# Editing a minibinder against a Corallincola STAS/SEC14 domain-containing protein

The target was a STAS/SEC14 domain-containing protein from Corallincola.

Target sequence: MFASHGSYEISLLQNNSIVKVKFIGAWNKEAVFDFFDDLKKCPLAERWVAIADLTEWEGATPELTEAYLPVVDWCLAHGECATGHIYAKNWQYLFVEKLRLYRSQSIPQMSFTDESSAIAWANSQLHAVAV

Starting binder sequence: NLENLSPKELVLFFFDGWVELVAKKGYSYEEQLKLAKKVNKNADEIFDMAEKNPKKGVKLMEKALQ

All structures and changes in binding described here were computed, and none was measured.

## Design 1: F47Y

Binder F47, on helix 2, rested against target L94 and was changed to tyrosine. Predicted affinity stayed about level, and the starting design remained the parent. Y47 still lay against L94, suggesting that the ring made the contact and the hydroxyl added little.

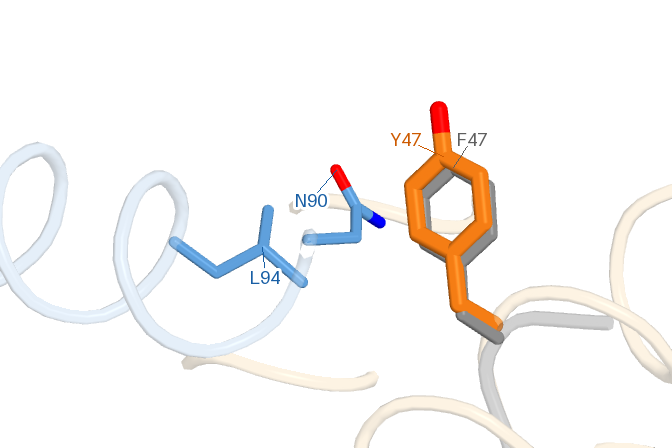
F47Y beside target N90 and L94, with the old side chain in gray, the new one in orange and target residues in blue. These views use one predicted model apiece and draw its polar contacts as dashes; the description keeps to bonds found in a majority of the models.

## Design 2: D44Y

Tyrosine replaced binder D44, a helix 2 residue that touched target W91 and hydrogen-bonded to its backbone. The modelled interaction got much weaker. The binder could not be placed reliably, so its new contacts were unknown. A large ring probably could not reproduce the short carboxylate's approach to the backbone.

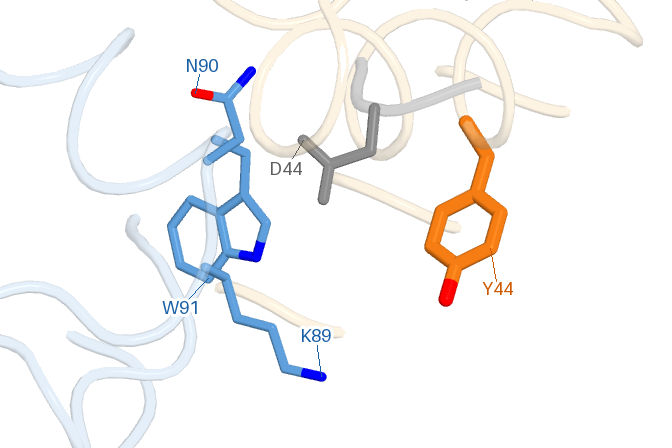
D44Y laid onto the parent's pose, near target K89, N90 and W91.

## Design 3: K8R and F15L

Both edits fell on helix 1. Binder K8 had touched target L94 and formed a salt bridge with E97, while binder F15 lay against target L94 and K98. Predicted affinity fell sharply, and no dependable binding arrangement emerged. Arginine kept the charge in a different shape and leucine offered less surface than phenylalanine, so either could have been responsible.

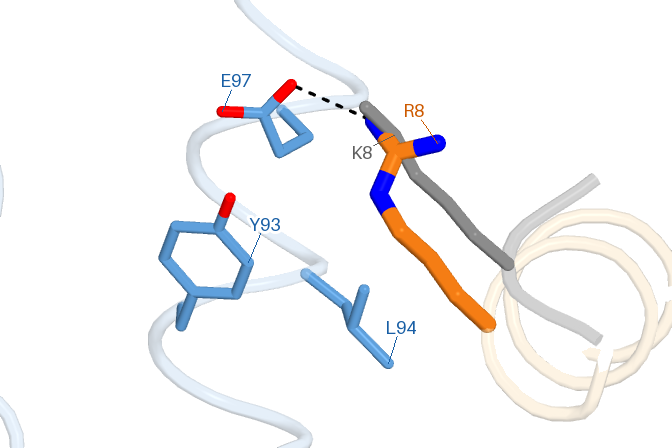
K8R with target Y93, L94 and E97.

## Design 4: L12D and F47Y

Binder L12, on helix 1 against target K98 and L101, became aspartate, and binder F47, against target L94, became tyrosine. This design was predicted to bind far worse, and its position on the target was uncertain. Since F47Y alone had been neutral, L12D was the likely cause, perhaps because it put a charge against the target's nonpolar L101.

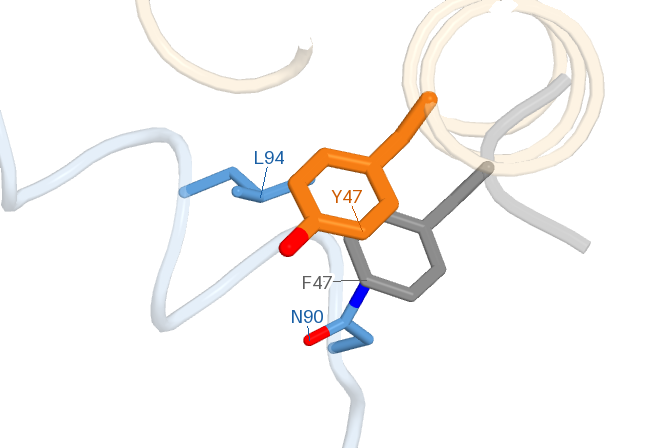
F47Y near target N90 and L94.

## Design 5: L12I and Y29F

Isoleucine replaced binder L12, the neighbour of target K98 and L101. Phenylalanine replaced binder Y29 on helix 2, which had touched target F2, H5, N28 and T61 and hydrogen-bonded to N28. Predicted affinity rose, and this design became the parent.

I12 kept its neighbours and added target E97, while binder F15 gained target F95. F29 preserved the ring's contacts without the hydrogen bond, which therefore seemed dispensable. Closer packing along helix 1 may have helped, although neither edit was tested alone.

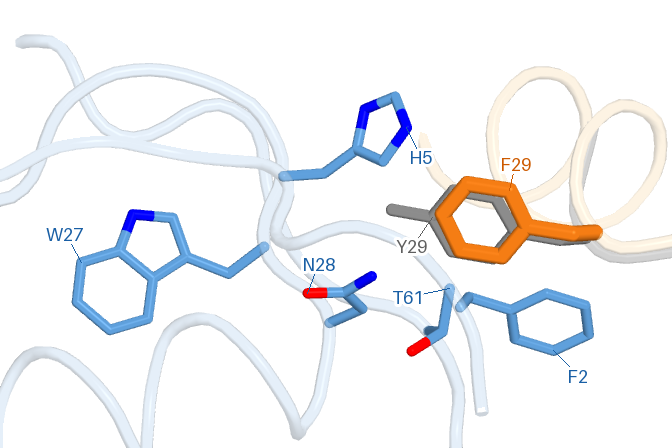
Y29F among target F2, H5, W27, N28 and T61.

## Design 6: V11Y and N40K

The edits replaced binder V11, on helix 1 against target L94, and binder N40, on helix 2, which touched target W91 and hydrogen-bonded to the backbone of target E58. The modelled interaction became far weaker, leaving no trustworthy pose. Tyrosine may have crowded L94, or lysine may have been too long to keep the backbone bond.

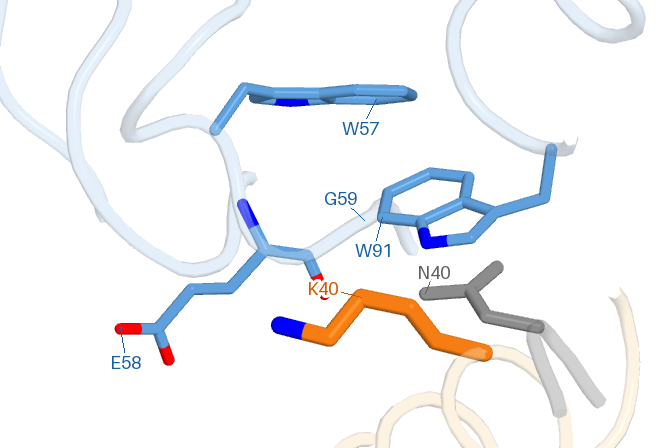
N40K with target W57, E58, G59 and W91.

## Design 7: V19A

Binder V19, which met the target's P62 from helix 1, was trimmed to alanine. The design was predicted to bind better, and the edit was carried forward. A19 still reached P62, so the contacts did not explain the gain. Alanine favors helices more than β-branched valine does and may have steadied helix 1.

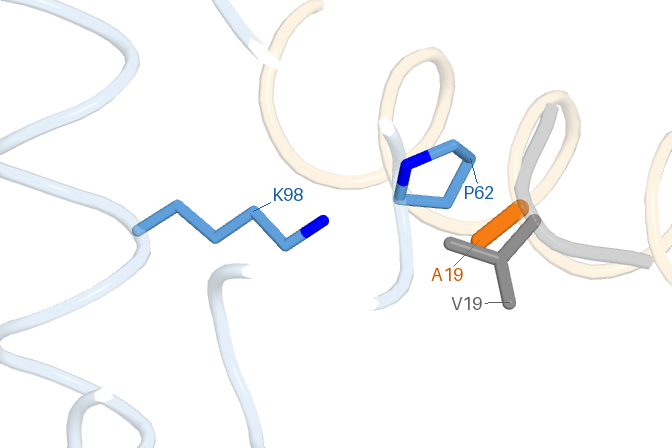
V19A next to target P62 and K98.

## Design 8: F47W

Binder F47, whose partner was target L94, was enlarged to tryptophan. Predicted affinity dropped steeply. W47 kept L94 and also reached target N90 and Y93, so the problem was not an obvious loss of contact. The double ring may have fitted awkwardly in a space that accepted phenylalanine or tyrosine.

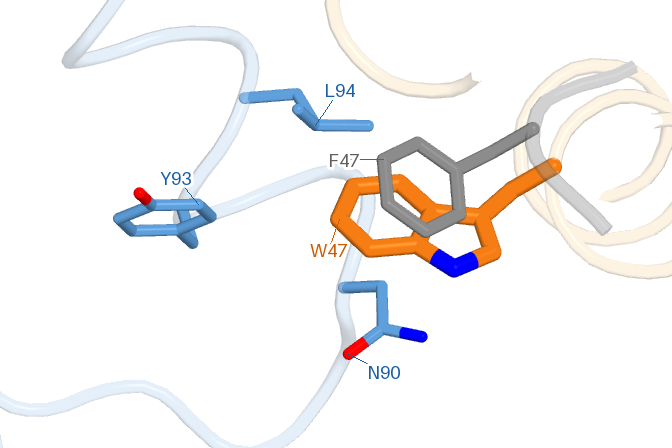
F47W with target N90, Y93 and L94.

## Design 9: N40D and F47M

Aspartate replaced binder N40, which touched target W91 and bonded to the E58 backbone, and methionine replaced binder F47 beside target L94. The pair was predicted to bind much worse, and the complex could not be modelled with confidence. Aspartate cannot donate a hydrogen bond as asparagine does, and target E58 might repel it. Losing the ring at binder position 47 could also have contributed.

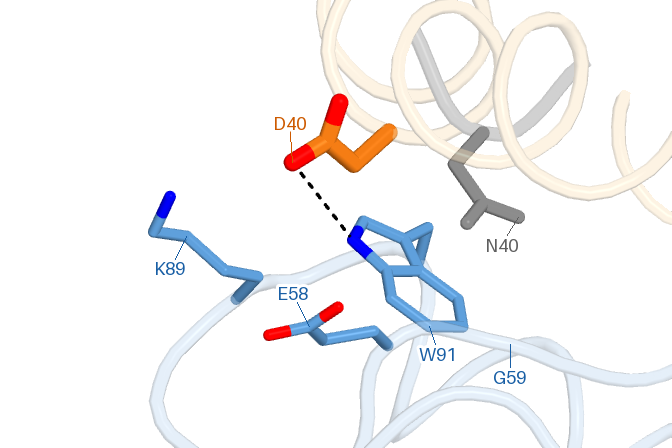
N40D near target E58, G59, K89 and W91.

## Design 10: A36L

Binder A36, on helix 2, only grazed target A60 and was extended to leucine. The modelled interaction got stronger, making this the new parent. L36 reached target A26 and G59, although binder W18 lost touch with target P62. Leucine probably filled space beside these small loop residues that alanine had left open.

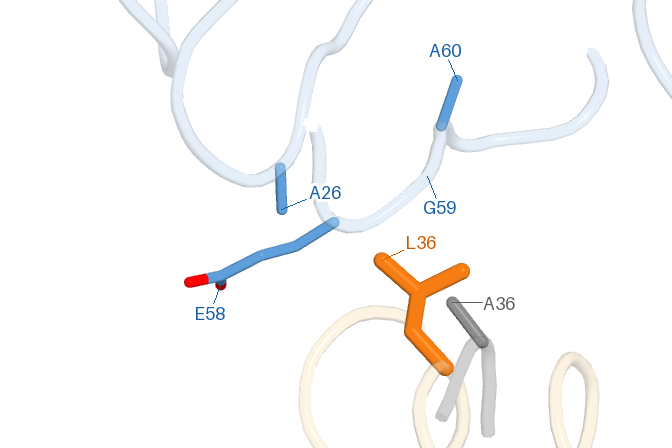
A36L with target A26, E58, G59 and A60.

## Design 11: L33Q and L36Y

On helix 2, binder L33, in faint contact with target H5 and A26, became glutamine, and binder L36, against target A26 and G59, became tyrosine. Predicted affinity fell a long way.

Q33 touched target A26, while Y36 met target A26, G59 and A60 and hydrogen-bonded to the backbone of A60 and T61. These added contacts did not account for the fall. Burying polar groups may have cost more than the bonds returned, or the ring may have been too bulky.

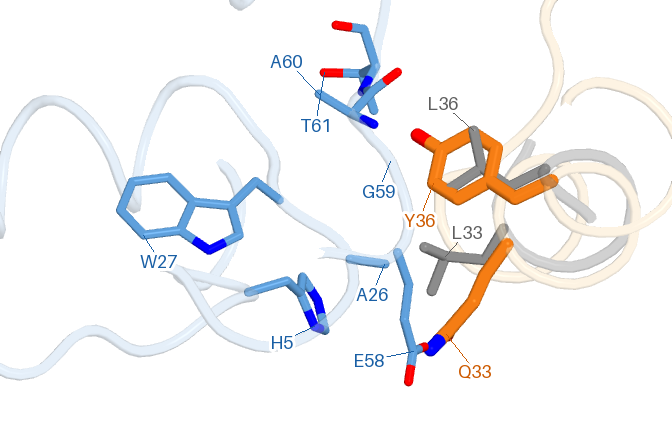
L36Y and L33Q among target H5, A26, G59, A60 and T61.

## Design 12: K8Y

Tyrosine took the place of binder K8, which lay along target L94 and E97 and paired with the latter's charge. The result was a much weaker modelled interaction. Y8 retained only L94, and binder I12 also lost target E97. The salt bridge likely mattered, perhaps partly by holding this end of helix 1 close.

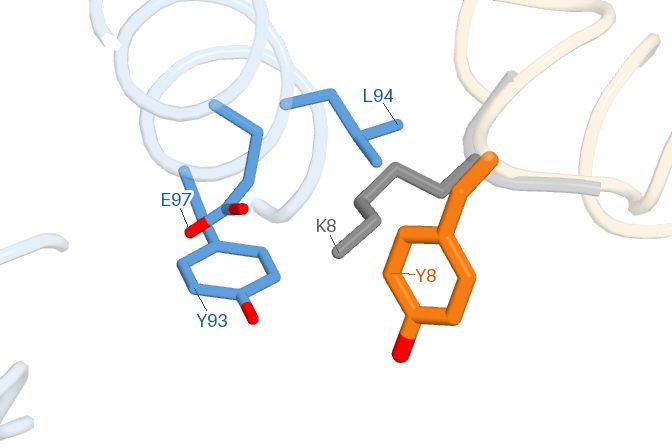
K8Y beside target Y93, L94 and E97.

## Design 13: I12F and F15W

Two helix 1 residues were enlarged: binder I12, against target E97, K98 and L101, and binder F15, against target L94, F95 and K98. Predicted affinity rose, and both edits passed into the parent.

Each position kept its partners, and W15 added target W91, while binder D16 lost a hydrogen bond to target Y102. The broader rings plausibly covered more of the target helix's nonpolar face, but their separate contributions were unknown.

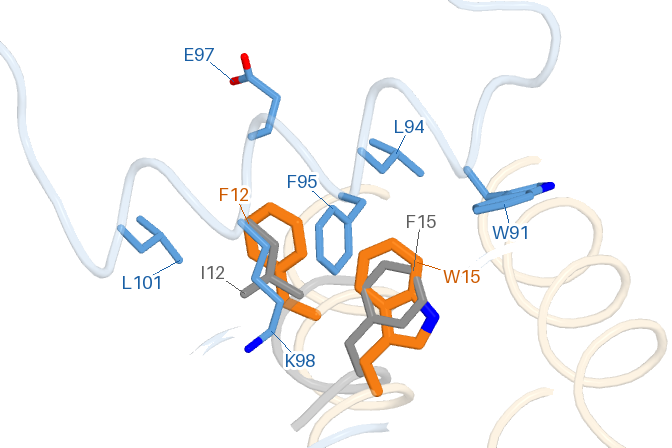
F15W and I12F with target W91, L94, F95, E97, K98 and L101.

## Design 14: D44L

Binder D44, touching target N90 and W91 and bonded to the W91 backbone, was changed to leucine. This design was predicted to bind far worse.

L44 kept both neighbours but not the bond. Elsewhere, binder W15 lost target W91 and binder L36 lost target A26, while binder D16 and W18 regained target Y102 and P62, respectively. Together with D44Y, this suggested that the position needed a compact hydrogen-bond acceptor.

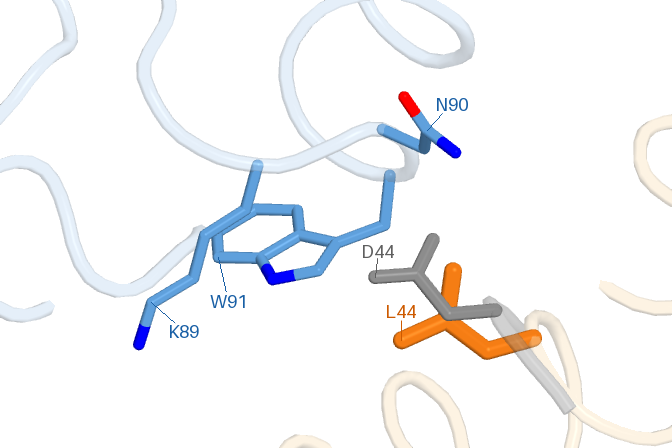
D44L near target K89, N90 and W91.

## Design 15: F47Y

Binder F47 still rested on target L94 when tyrosine was tried in the current parent. The modelled interaction was essentially unchanged, and the parent kept phenylalanine. Y47 made the same contact, so the hydroxyl again appeared to be tolerated without being useful.

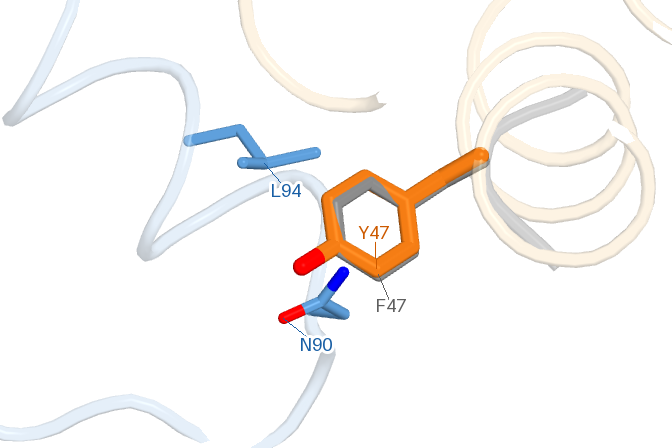
F47Y alongside target N90 and L94.

## Design 16: V11E and D16E

Glutamate replaced two helix 1 residues: binder V11, against target L94, and binder D16, salt-bridged to target K98. Predicted affinity fell heavily, and the binder had no reliable placement. A charge beside nonpolar L94 was a plausible cause, though lengthening the acid at binder position 16 could also have disturbed its salt bridge.

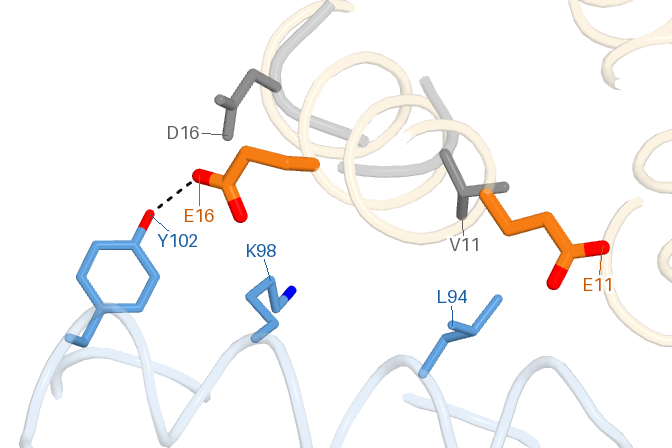
D16E and V11E with target L94, K98 and Y102.

## Design 17: F12L and A43N

Binder F12, spanning target E97, K98 and L101, returned to leucine, and binder A43, brushing target W91 from helix 2, became asparagine. The modelled interaction weakened greatly.

L12 reached only target K98, and N43 found no consistent partner. Binder L36 and D44 lost target A26 and N90, respectively. Reduced coverage may have hurt, but leucine had served at position 12 in the starting design, so asparagine, a poor helix former, was also suspect.

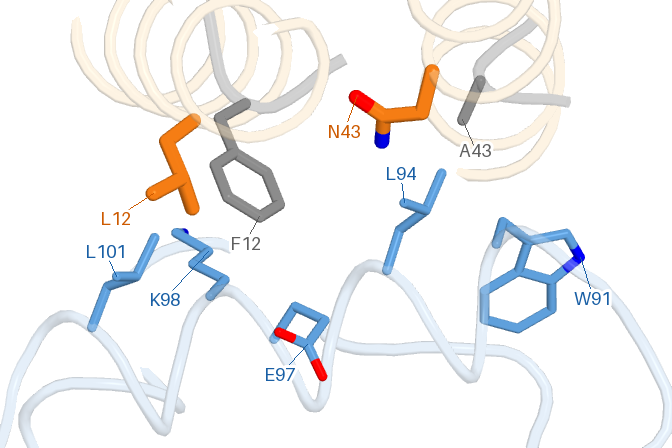
F12L and A43N with target W91, L94, E97, K98 and L101.

## Design 18: L36A

Binder L36, now against target A26, G59 and A60, was cut back to alanine. Predicted affinity fell, and leucine was retained. A36 only skimmed target E58, G59 and A60. Binder F29 picked up target F2 and binder L33 picked up target A26 and T61, apparently without making up the loss. The reversal supported the idea that leucine filled a gap.

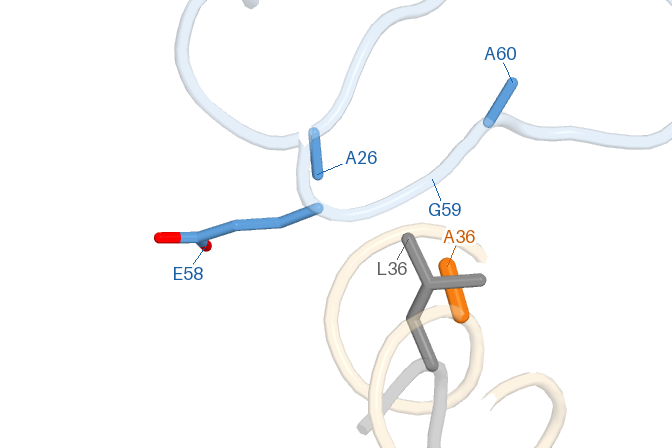
L36A beside target A26, E58, G59 and A60.

## The final design and what the target wants

Design 13 was the best overall. It carried L12F, F15W, V19A, Y29F and A36L relative to the start and was predicted to bind far better, with a confidently modelled interface.

Final binder sequence: NLENLSPKELVFFFWDGWAELVAKKGYSFEEQLKLLKKVNKNADEIFDMAEKNPKKGVKLMEKALQ

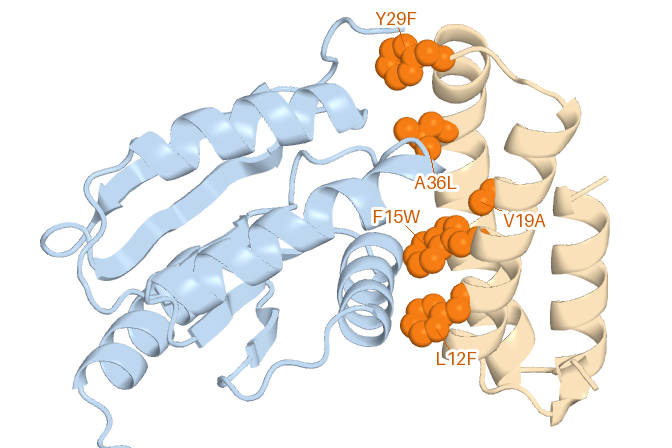
The whole final complex, with the target in pale blue, the binder in pale orange and side chains that differ from the start as orange spheres.

Against the target helix running from N90 to Y102, the predictions favored a nonpolar surface made of binder V11, F12, W15 and F47, with the rings at 12 and 15 supported as a pair. Position 47 accepted phenylalanine or tyrosine but not tryptophan. Binder K8 and D16 flanked this surface with salt bridges to target E97 and K98, the evidence being more direct for K8.

Toward the target's loops and P62, the predictions favored leucine at binder position 36 and alanine at 19. Binder V22, F29 and Q32 completed this side of the interface. Short polar side chains were favored where the target offered backbone hydrogen bonds: binder D44 for target W91 and, less certainly, binder N40 for target E58.

The predictions argued against replacing binder K8 or D44 with bulky uncharged residues. From paired edits, they also cautioned against acids at positions 11 and 12 and added polarity at 33 and 36. Extra contacts alone did not ensure higher predicted affinity, which seemed to depend on matching each side chain's size and polarity to its site.